# Minibinder mutations against ribosomal protein bS16

A strand tyrosine stands in the middle of this site on bS16, a protein of the bacterial small ribosomal subunit, with nonpolar side chains beside it and arginines and lysines farther out. Every structure and effect described here comes from computation, and none from measurement.

Target sequence: MSVRVRLKRLGKKKSPFYRVVVANSRAPRDGKTIEEIGIYDPQQDPVLFEVKKDRVEHWISVGAELSDPIQRLLGNAGIVPKKERKSTNQGVARKDIKEKSEN

Starting binder, 89 residues: SEEDENLEEIILIMIIYELAVQKGKKPSKSEVRLFIRELEERARKAKSRKIRRIIYKFIRALRKYLRTGVLSERIRRLVKEFFEELAAQ

Modelled complex:
Amino acid sequence: MSVRVRLKRLGKKKSPFYRVVVANSRAPRDGKTIEEIGIYDPQQDPVLFEVKKDRVEHWISVGAELSDPIQRLLGNAGIVPKKERKSTNQGVARKDIKEKSEN
Amino acid sequence: SEEDENLEEIILIMIIYELAVQKGKKPSKSEVRLFIRELEERARKAKSRKIRRIIYKFIRALRKYLRTGVLSERIRRLVKEFFEELAAQ
């Protein structure tokens, strides 16, 4: 029953864009998605990147998996707050926070 | 597939870079070193020769940024070239 946030490639031959989607972790990449929660269009200038913050927050609250690049992307975009106390974060992030607190 | 997952990770790295530059923020040297390490690993796994060549050009440009501190326009063109090559496949 695990789900994850991933990219799905859409668009046509010379106009690709990507959807940020939630899918079952065991589903094929090109398979069924549970929800489309964002878009990335590299053809625009400036590039188009939009993600539904309330949907991201919902899926995280129910345990959706975020790869390291997805987690970095959402944090850089301001969609996810600072990751100081997430239990599933990398151990590096926890060490950095702990070191700062002790200083 | 493993190839598709590898390609997705490369795409995400390119998006993160593009968005950082779009905000007028230069990525830190530690971030760039991480990008290079990740991209080298994934480029070796990529089956498309054209994709590998573009990624290695991008890595070379990132290394130049590490040495000079100057973020070149060439890097932006390489990101565009990468997405155009994906569209051609």
């Amino acid at each position: 029953m695990s789900v994850r946030v991933r990219l799905k490639r859409l668009g046509k031959k010379k106009s690709p864009f990507y959807r940020v989607v939630v899918a079952n972790s065991r589903a094929p990449r090109d398979g069924k998605t549970i929800e489309e929660i964002g878009i990335y269009d590299p053809q625009q200038d400036p590039v188009l990147f939009e993600v539904k913050k309330d949907r991201v927050e919902h899926w995280i609250s129910v345990g959706a998996e975020l790869s390291d690049p997805i987690q970095r992307l959402l944090g850089n975009a301001g969609i996810v707050p600072k990751k100081e106390r997430k239990s599933t974060n990398q151990g590096v992030a926890r060490k950095d926070i702990k070191e700062k607190s002790e200083n | 597939s493993e190839e598709d997952e590898n390609l997705e990770e490369i795409i995400l790295i390119m998006i993160i870079y593009e968005l950082a530059v779009q905000k007028g923020k230069k990525p830190s040297k530690s971030e760039v070193r991480l990008f290079i390490r990740e991209l080298e690993e994934r480029a070796r796994k990529a089956k498309s020769r054209k994709i590998r060549r573009i990624i290695y050009k991008f890595i070379r440009a990132l290394r130049k940024y590490l040495r000079t501190g100057v973020l070149s326009e060439r890097i932006r063109r390489l990101v565009k070239e990468f997405f155009e090559e994906l569209a051609a496949q």

The binder's first helix lays Ile11, Leu12, Ile15, Ile16 and Leu19 across a target surface that includes Leu7, Tyr18, Tyr40, Phe49, Pro69, Ile70 and Leu73. From helix 2, binder Glu38 pairs with target Arg72, and from helix 4, binder Phe83 rests against target Tyr18 and Tyr40. Each design is compared with the parent sequence, meaning the best one so far.

## Design 1: R76P

R76P is probably a neutral change for predicted binding. Neither arginine nor proline at this helix 4 position keeps a steady hold on the target. Proline usually strains a helix, but no cost shows here. The starting binder remains the parent sequence.

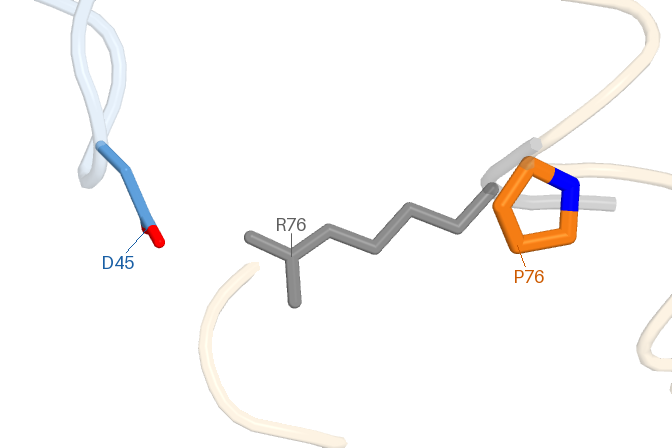
R76P near target Asp45, with the old side chain in gray, the new one in orange and target residues in blue. The close-ups each come from a single predicted structure, whose polar contacts are dashed; some don't hold up in repeat predictions, and the text doesn't count them.

## Design 2: I16L

The short version for I16L: likely no change in predicted binding. Binder Ile16, in helix 1, lies against target Arg72 and Leu73. Leucine keeps those partners and also reaches target Pro69. The two similarly sized hydrocarbons appear interchangeable here, and the mutation is not kept.

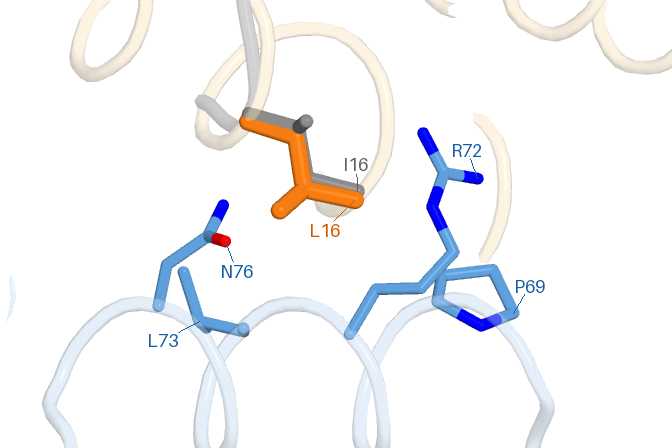
I16L with target Pro69, Arg72, Leu73 and Asn76.

## Design 3: F35D

The binder is changed by F35D, and what follows is enhanced predicted binding. In helix 2, the phenylalanine only grazes target Arg72, whereas aspartate forms salt bridges with target Arg72 and Arg85. Binder Leu34 also settles against Arg85, while binder Glu38 gives up its bridge to Arg72. A carboxylate plausibly suits this positive patch better than a loosely placed ring. This design becomes the parent sequence.

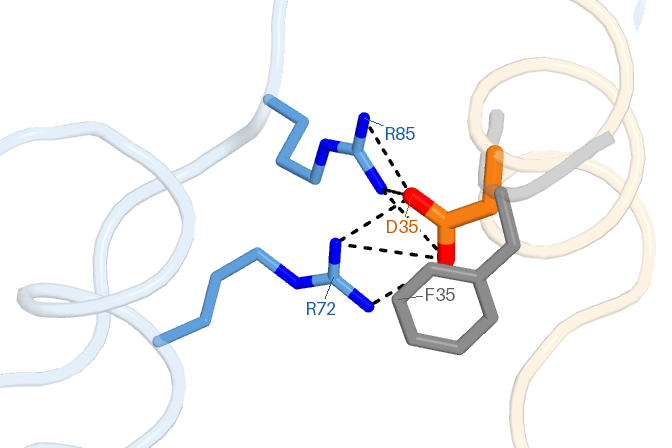
F35D with target Arg72 and Arg85, the old binder superimposed on the new pose.

## Design 4: E18A+R76K

E18A+R76K is probably a worse binder, by prediction. In the current parent sequence, Glu18 of helix 1 hydrogen-bonds to target Tyr40 and leans on target Val47, but alanine only brushes the tyrosine. Binder Arg76 now has a salt bridge to target Asp45, which lysine preserves. The lost hydrogen bond is the likelier cause, although the mutations are not tested separately. Neither is kept.

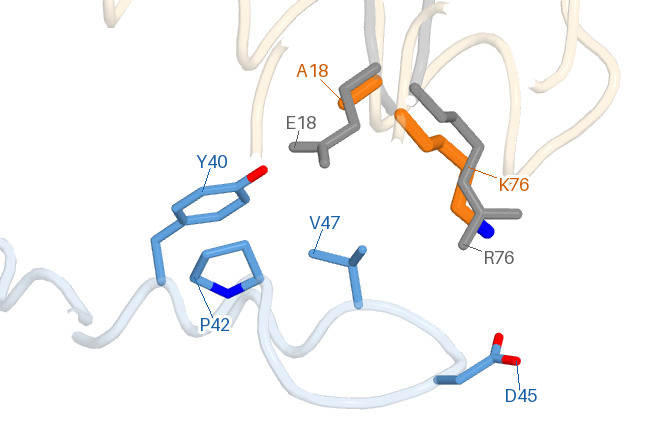
E18A+R76K with target Tyr40, Pro42, Asp45 and Val47.

## Design 5: D4E

In short, D4E likely leaves modelled binding unchanged. Binder Asp4, near the start of helix 1, touches target Arg29, and the longer glutamate adds a salt bridge to it. An ion pair at the rim may be worth little because water competes for both charges. Asp4 stays.

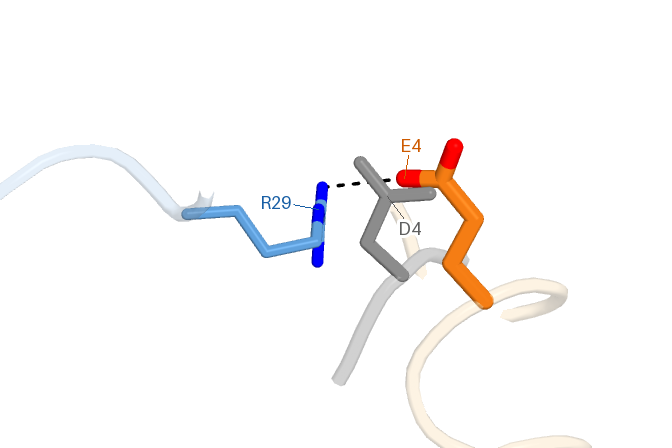
D4E beside target Arg29.

## Design 6: A87L

Changing the binder by A87L has no net effect on computed binding. Near the end of helix 4, alanine touches target Lys13, while leucine meets target Pro16 instead. The larger side chain seems only to trade one peripheral contact for another, and the parent sequence stands.

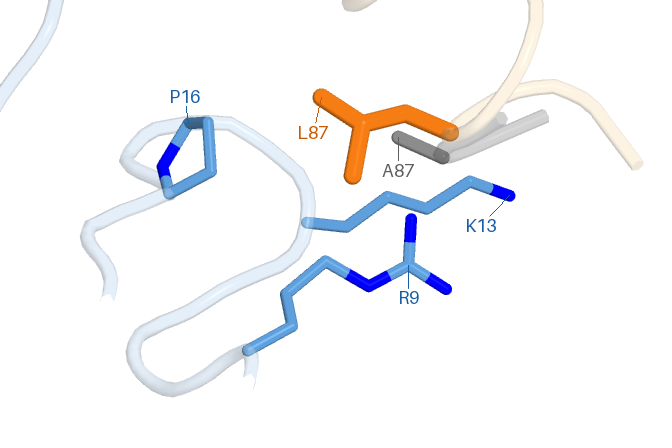
A87L with target Arg9, Lys13 and Pro16.

## Design 7: E8F+E18F

E8F+E18F is predicted to be a far worse binder. In the parent sequence, Glu8 forms salt bridges with target Arg6 and Arg29 and a hydrogen bond to the backbone of target Leu7, while Glu18 bonds to target Tyr40. With both helix 1 acids replaced, the binder cannot be placed reliably, so there are no new contacts to interpret. Phenylalanine can make none of those polar bonds, a plausible cause, but each mutation's share is unknown. Both are dropped.

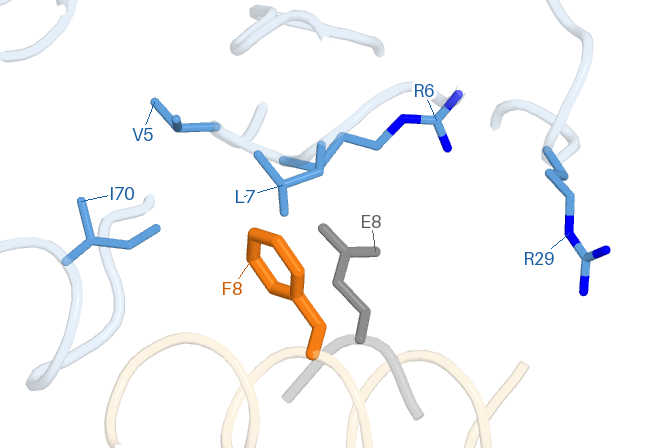
E8F with target Val5, Arg6, Leu7, Arg29 and Ile70.

## Design 8: E31Q

The short version for E31Q: predicted binding likely stays the same. Binder Glu31, in helix 2, lies against target Arg85, and the neutral glutamine lies against target Arg72 instead. Arg85 also loses its contact with binder Leu34 and its salt bridge to binder Asp35. The contacts do not explain why these losses cost so little. Glu31 is retained.

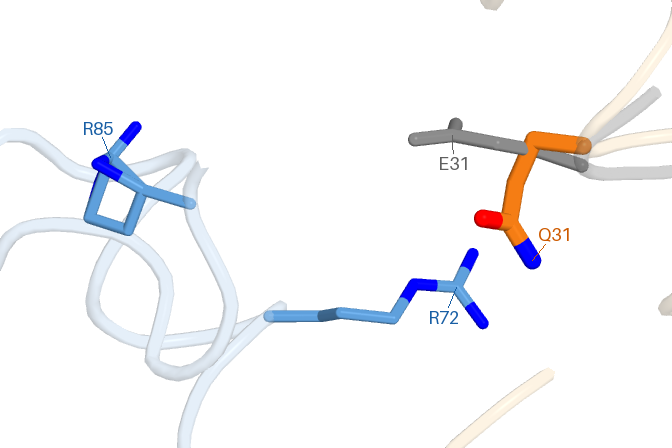
E31Q with target Arg72 and Arg85.

## Design 9: E18D

The binder takes E18D, and the predicted consequence is stronger binding. Aspartate, shorter by a methylene, keeps the hydrogen bond to target Tyr40 and lets go of target Val47. Elsewhere, binder Arg76 moves from target Asp45 to the backbone of target Pro42, and binder Ala87 picks up target Pro16. The shorter acid may hold the same bond with less flexibility to give up. E18D joins the parent sequence.

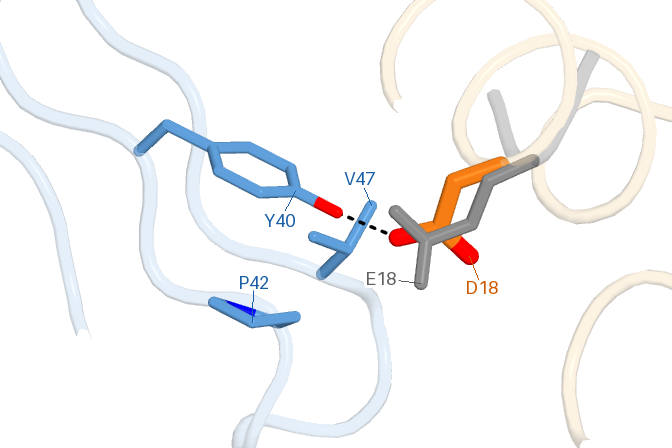
E18D with target Tyr40, Pro42 and Val47.

## Design 10: S30Y+F83P

S30Y+F83P is probably a better binder, as modelled. Binder Ser30, in helix 2, has no lasting target contact, and tyrosine just reaches target Glu99. In helix 4, binder Phe83 covers target Tyr18, Tyr40 and Pro42, whereas proline only skims target Arg9.

The binder repositions, bringing its Ile11 onto target Tyr18 and its Leu19 and Val79 onto target Tyr40, while its Ile15 leaves target Leu73. Removing the ring may let other residues close in, but neither mutation can be credited alone. Both are carried forward.

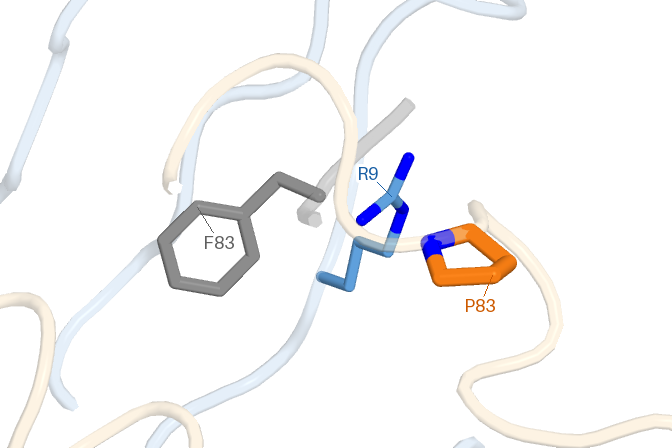
F83P near target Arg9, the old binder superimposed on the new pose.

## Design 11: P83W

In brief, P83W likely weakens predicted binding. Where proline hardly meets the target, tryptophan spreads across target Pro16, Tyr18, Tyr40 and Pro42. The binder shifts, and its Val79, Lys80 and Glu84 lose target Tyr40, Gln43 and Arg9, respectively. A bulky ring here seems to gain its own contacts at the expense of its helix 4 neighbours. Pro83 stays.

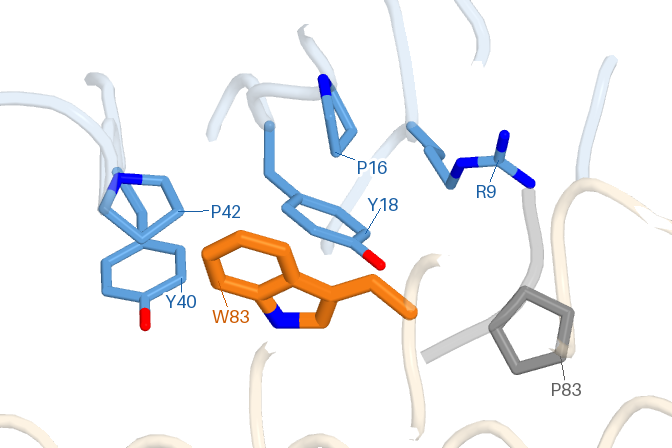
P83W with target Arg9, Pro16, Tyr18, Tyr40 and Pro42.

## Design 12: E84D

The binder is changed by E84D, with no net effect expected on binding. Binder Glu84, in helix 4, rests against target Arg9, and aspartate keeps that contact while adding a salt bridge. Both acids put the same charge near the arginine, which may be why they fare alike. The parent sequence is unchanged.

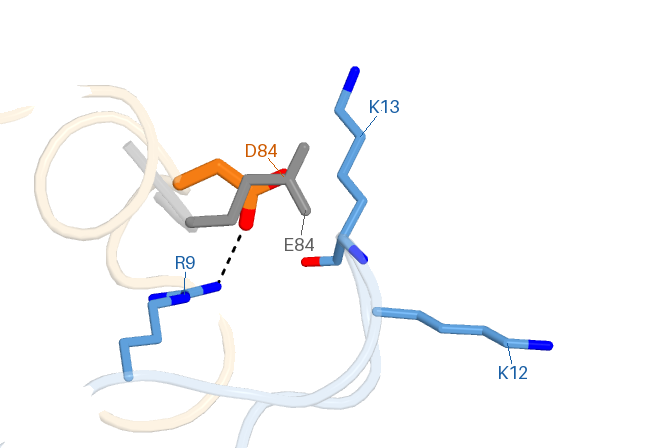
E84D with target Arg9, Lys12 and Lys13.

## Design 13: L19A+E85F

L19A+E85F is computed to be a much worse binder. Binder Leu19, in helix 1, nestles among target Tyr40, Val47 and Phe49, and alanine holds none of them. In helix 4, binder Glu85 only grazes target Arg29, and phenylalanine finds no stable partner. The binder also moves, and its Val79, Lys80 and Glu84 lose contacts. Uncovering the hydrophobic patch is the more plausible cause, though the pairing leaves that unproven. Neither mutation is kept.

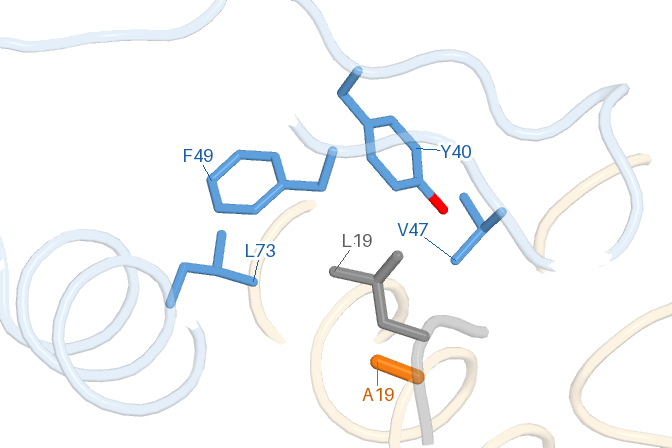
L19A with target Tyr40, Val47, Phe49 and Leu73.

## Design 14: I11L+Q22D

The short version for I11L+Q22D: likely better binding, by prediction. Both positions lie in helix 1. Leucine at 11 touches target Tyr18, as isoleucine does. Binder Gln22 rests on target Val47, and aspartate adds a hydrogen bond to that residue's backbone and a contact with target Pro46, despite the like charge of target Asp45 nearby.

The pose changes too. Binder Ile15 regains target Leu73, binder Tyr30 meets target Lys100 and binder Glu31 bridges to target Arg85, while binder Leu19 and Val79 leave target Tyr40. The backbone bond may outweigh the repulsion, but the gain belongs to the pair, and both enter the parent sequence.

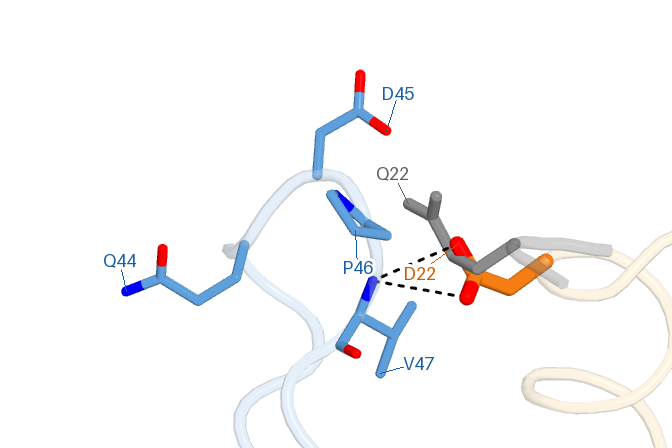
Q22D with target Gln44, Asp45, Pro46 and Val47.

## Design 15: E84I

The binder takes E84I, and what follows is impaired predicted binding. Binder Glu84 now forms a salt bridge with target Arg9, lies along target Lys13 and Lys14, and hydrogen-bonds to the Lys14 backbone. Isoleucine touches target Arg9 and Tyr18 but makes no such polar bonds, and binder Pro83 loses its backbone hydrogen bond to Arg9. This basic stretch appears to prefer an acid. Glu84 stays.

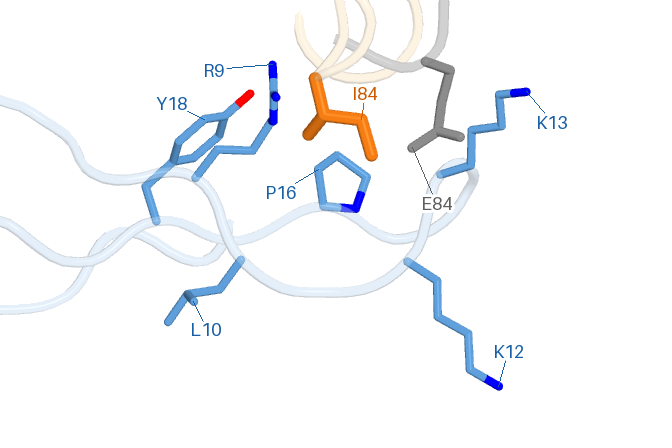
E84I with target Arg9, Lys13, Pro16 and Tyr18, the old binder superimposed on the new pose.

## Design 16: D35G

D35G is probably a worse binder in the prediction. Glycine loses the aspartate's salt bridges to target Arg72 and Arg85. Its helix 2 neighbours loosen too, with binder Tyr30 coming off target Lys100 and binder Glu31 and Leu34 no longer lying against Arg85. Binder Glu38 pairs with Arg72 again, apparently without making up the loss. Aspartate outperforms both phenylalanine and glycine here, which points to its charge, though glycine may also weaken the helix. The mutation is not kept.

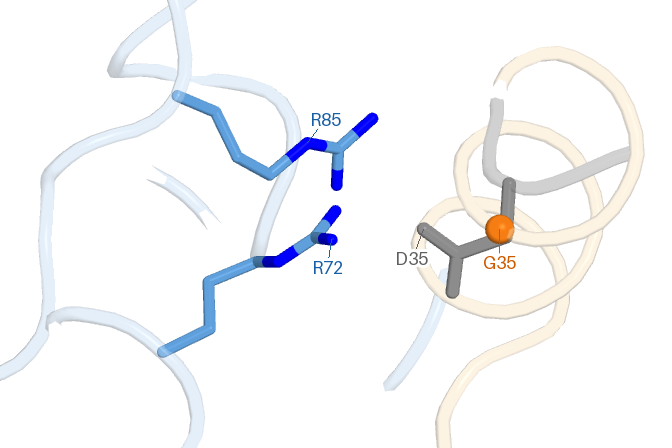
D35G with target Arg72 and Arg85.

## What the predictions favor

The best design overall is design 14, which carries I11L+E18D+Q22D+S30Y+F35D+F83P. It is predicted to bind far better than the starting binder, and its interface is modelled with confidence.

Final sequence: SEEDENLEEILLIMIIYDLAVDKGKKPSKYEVRLDIRELEERARKAKSRKIRRIIYKFIRALRKYLRTGVLSERIRRLVKEFPEELAAQ

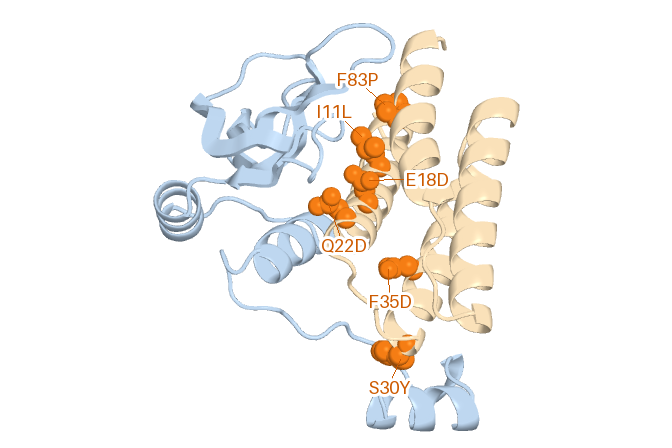
The whole final complex, with the target in pale blue, the binder in pale orange and side chains that differ from the start as orange spheres.

The predictions favor a hydrophobic face on helix 1, with binder positions 11, 12, 15, 16 and 19 covering the surface around target Tyr18, Tyr40, Phe49, Pro69 and Leu73. Isoleucine and leucine serve equally at 16. Beside that face, a short acid suits position 18, where it bonds to target Tyr40. Aspartate at 22 reaches the backbone of target Val47, though it is tested only alongside I11L.

Around this core, the predictions favor acids facing the target's arginines: binder Asp35 at Arg72 and Arg85, binder Glu84 at Arg9, and probably binder Glu8 at Arg6. An extra salt bridge at binder position 4 or more bulk at 87 adds little, and compact proline does better than tryptophan at 83.

The binder changes to avoid are removing the acid at 35 or 84 and crowding position 83. On the evidence of paired mutations, the predictions also disfavor nonpolar residues at 8 and 18 and cutting back Leu19.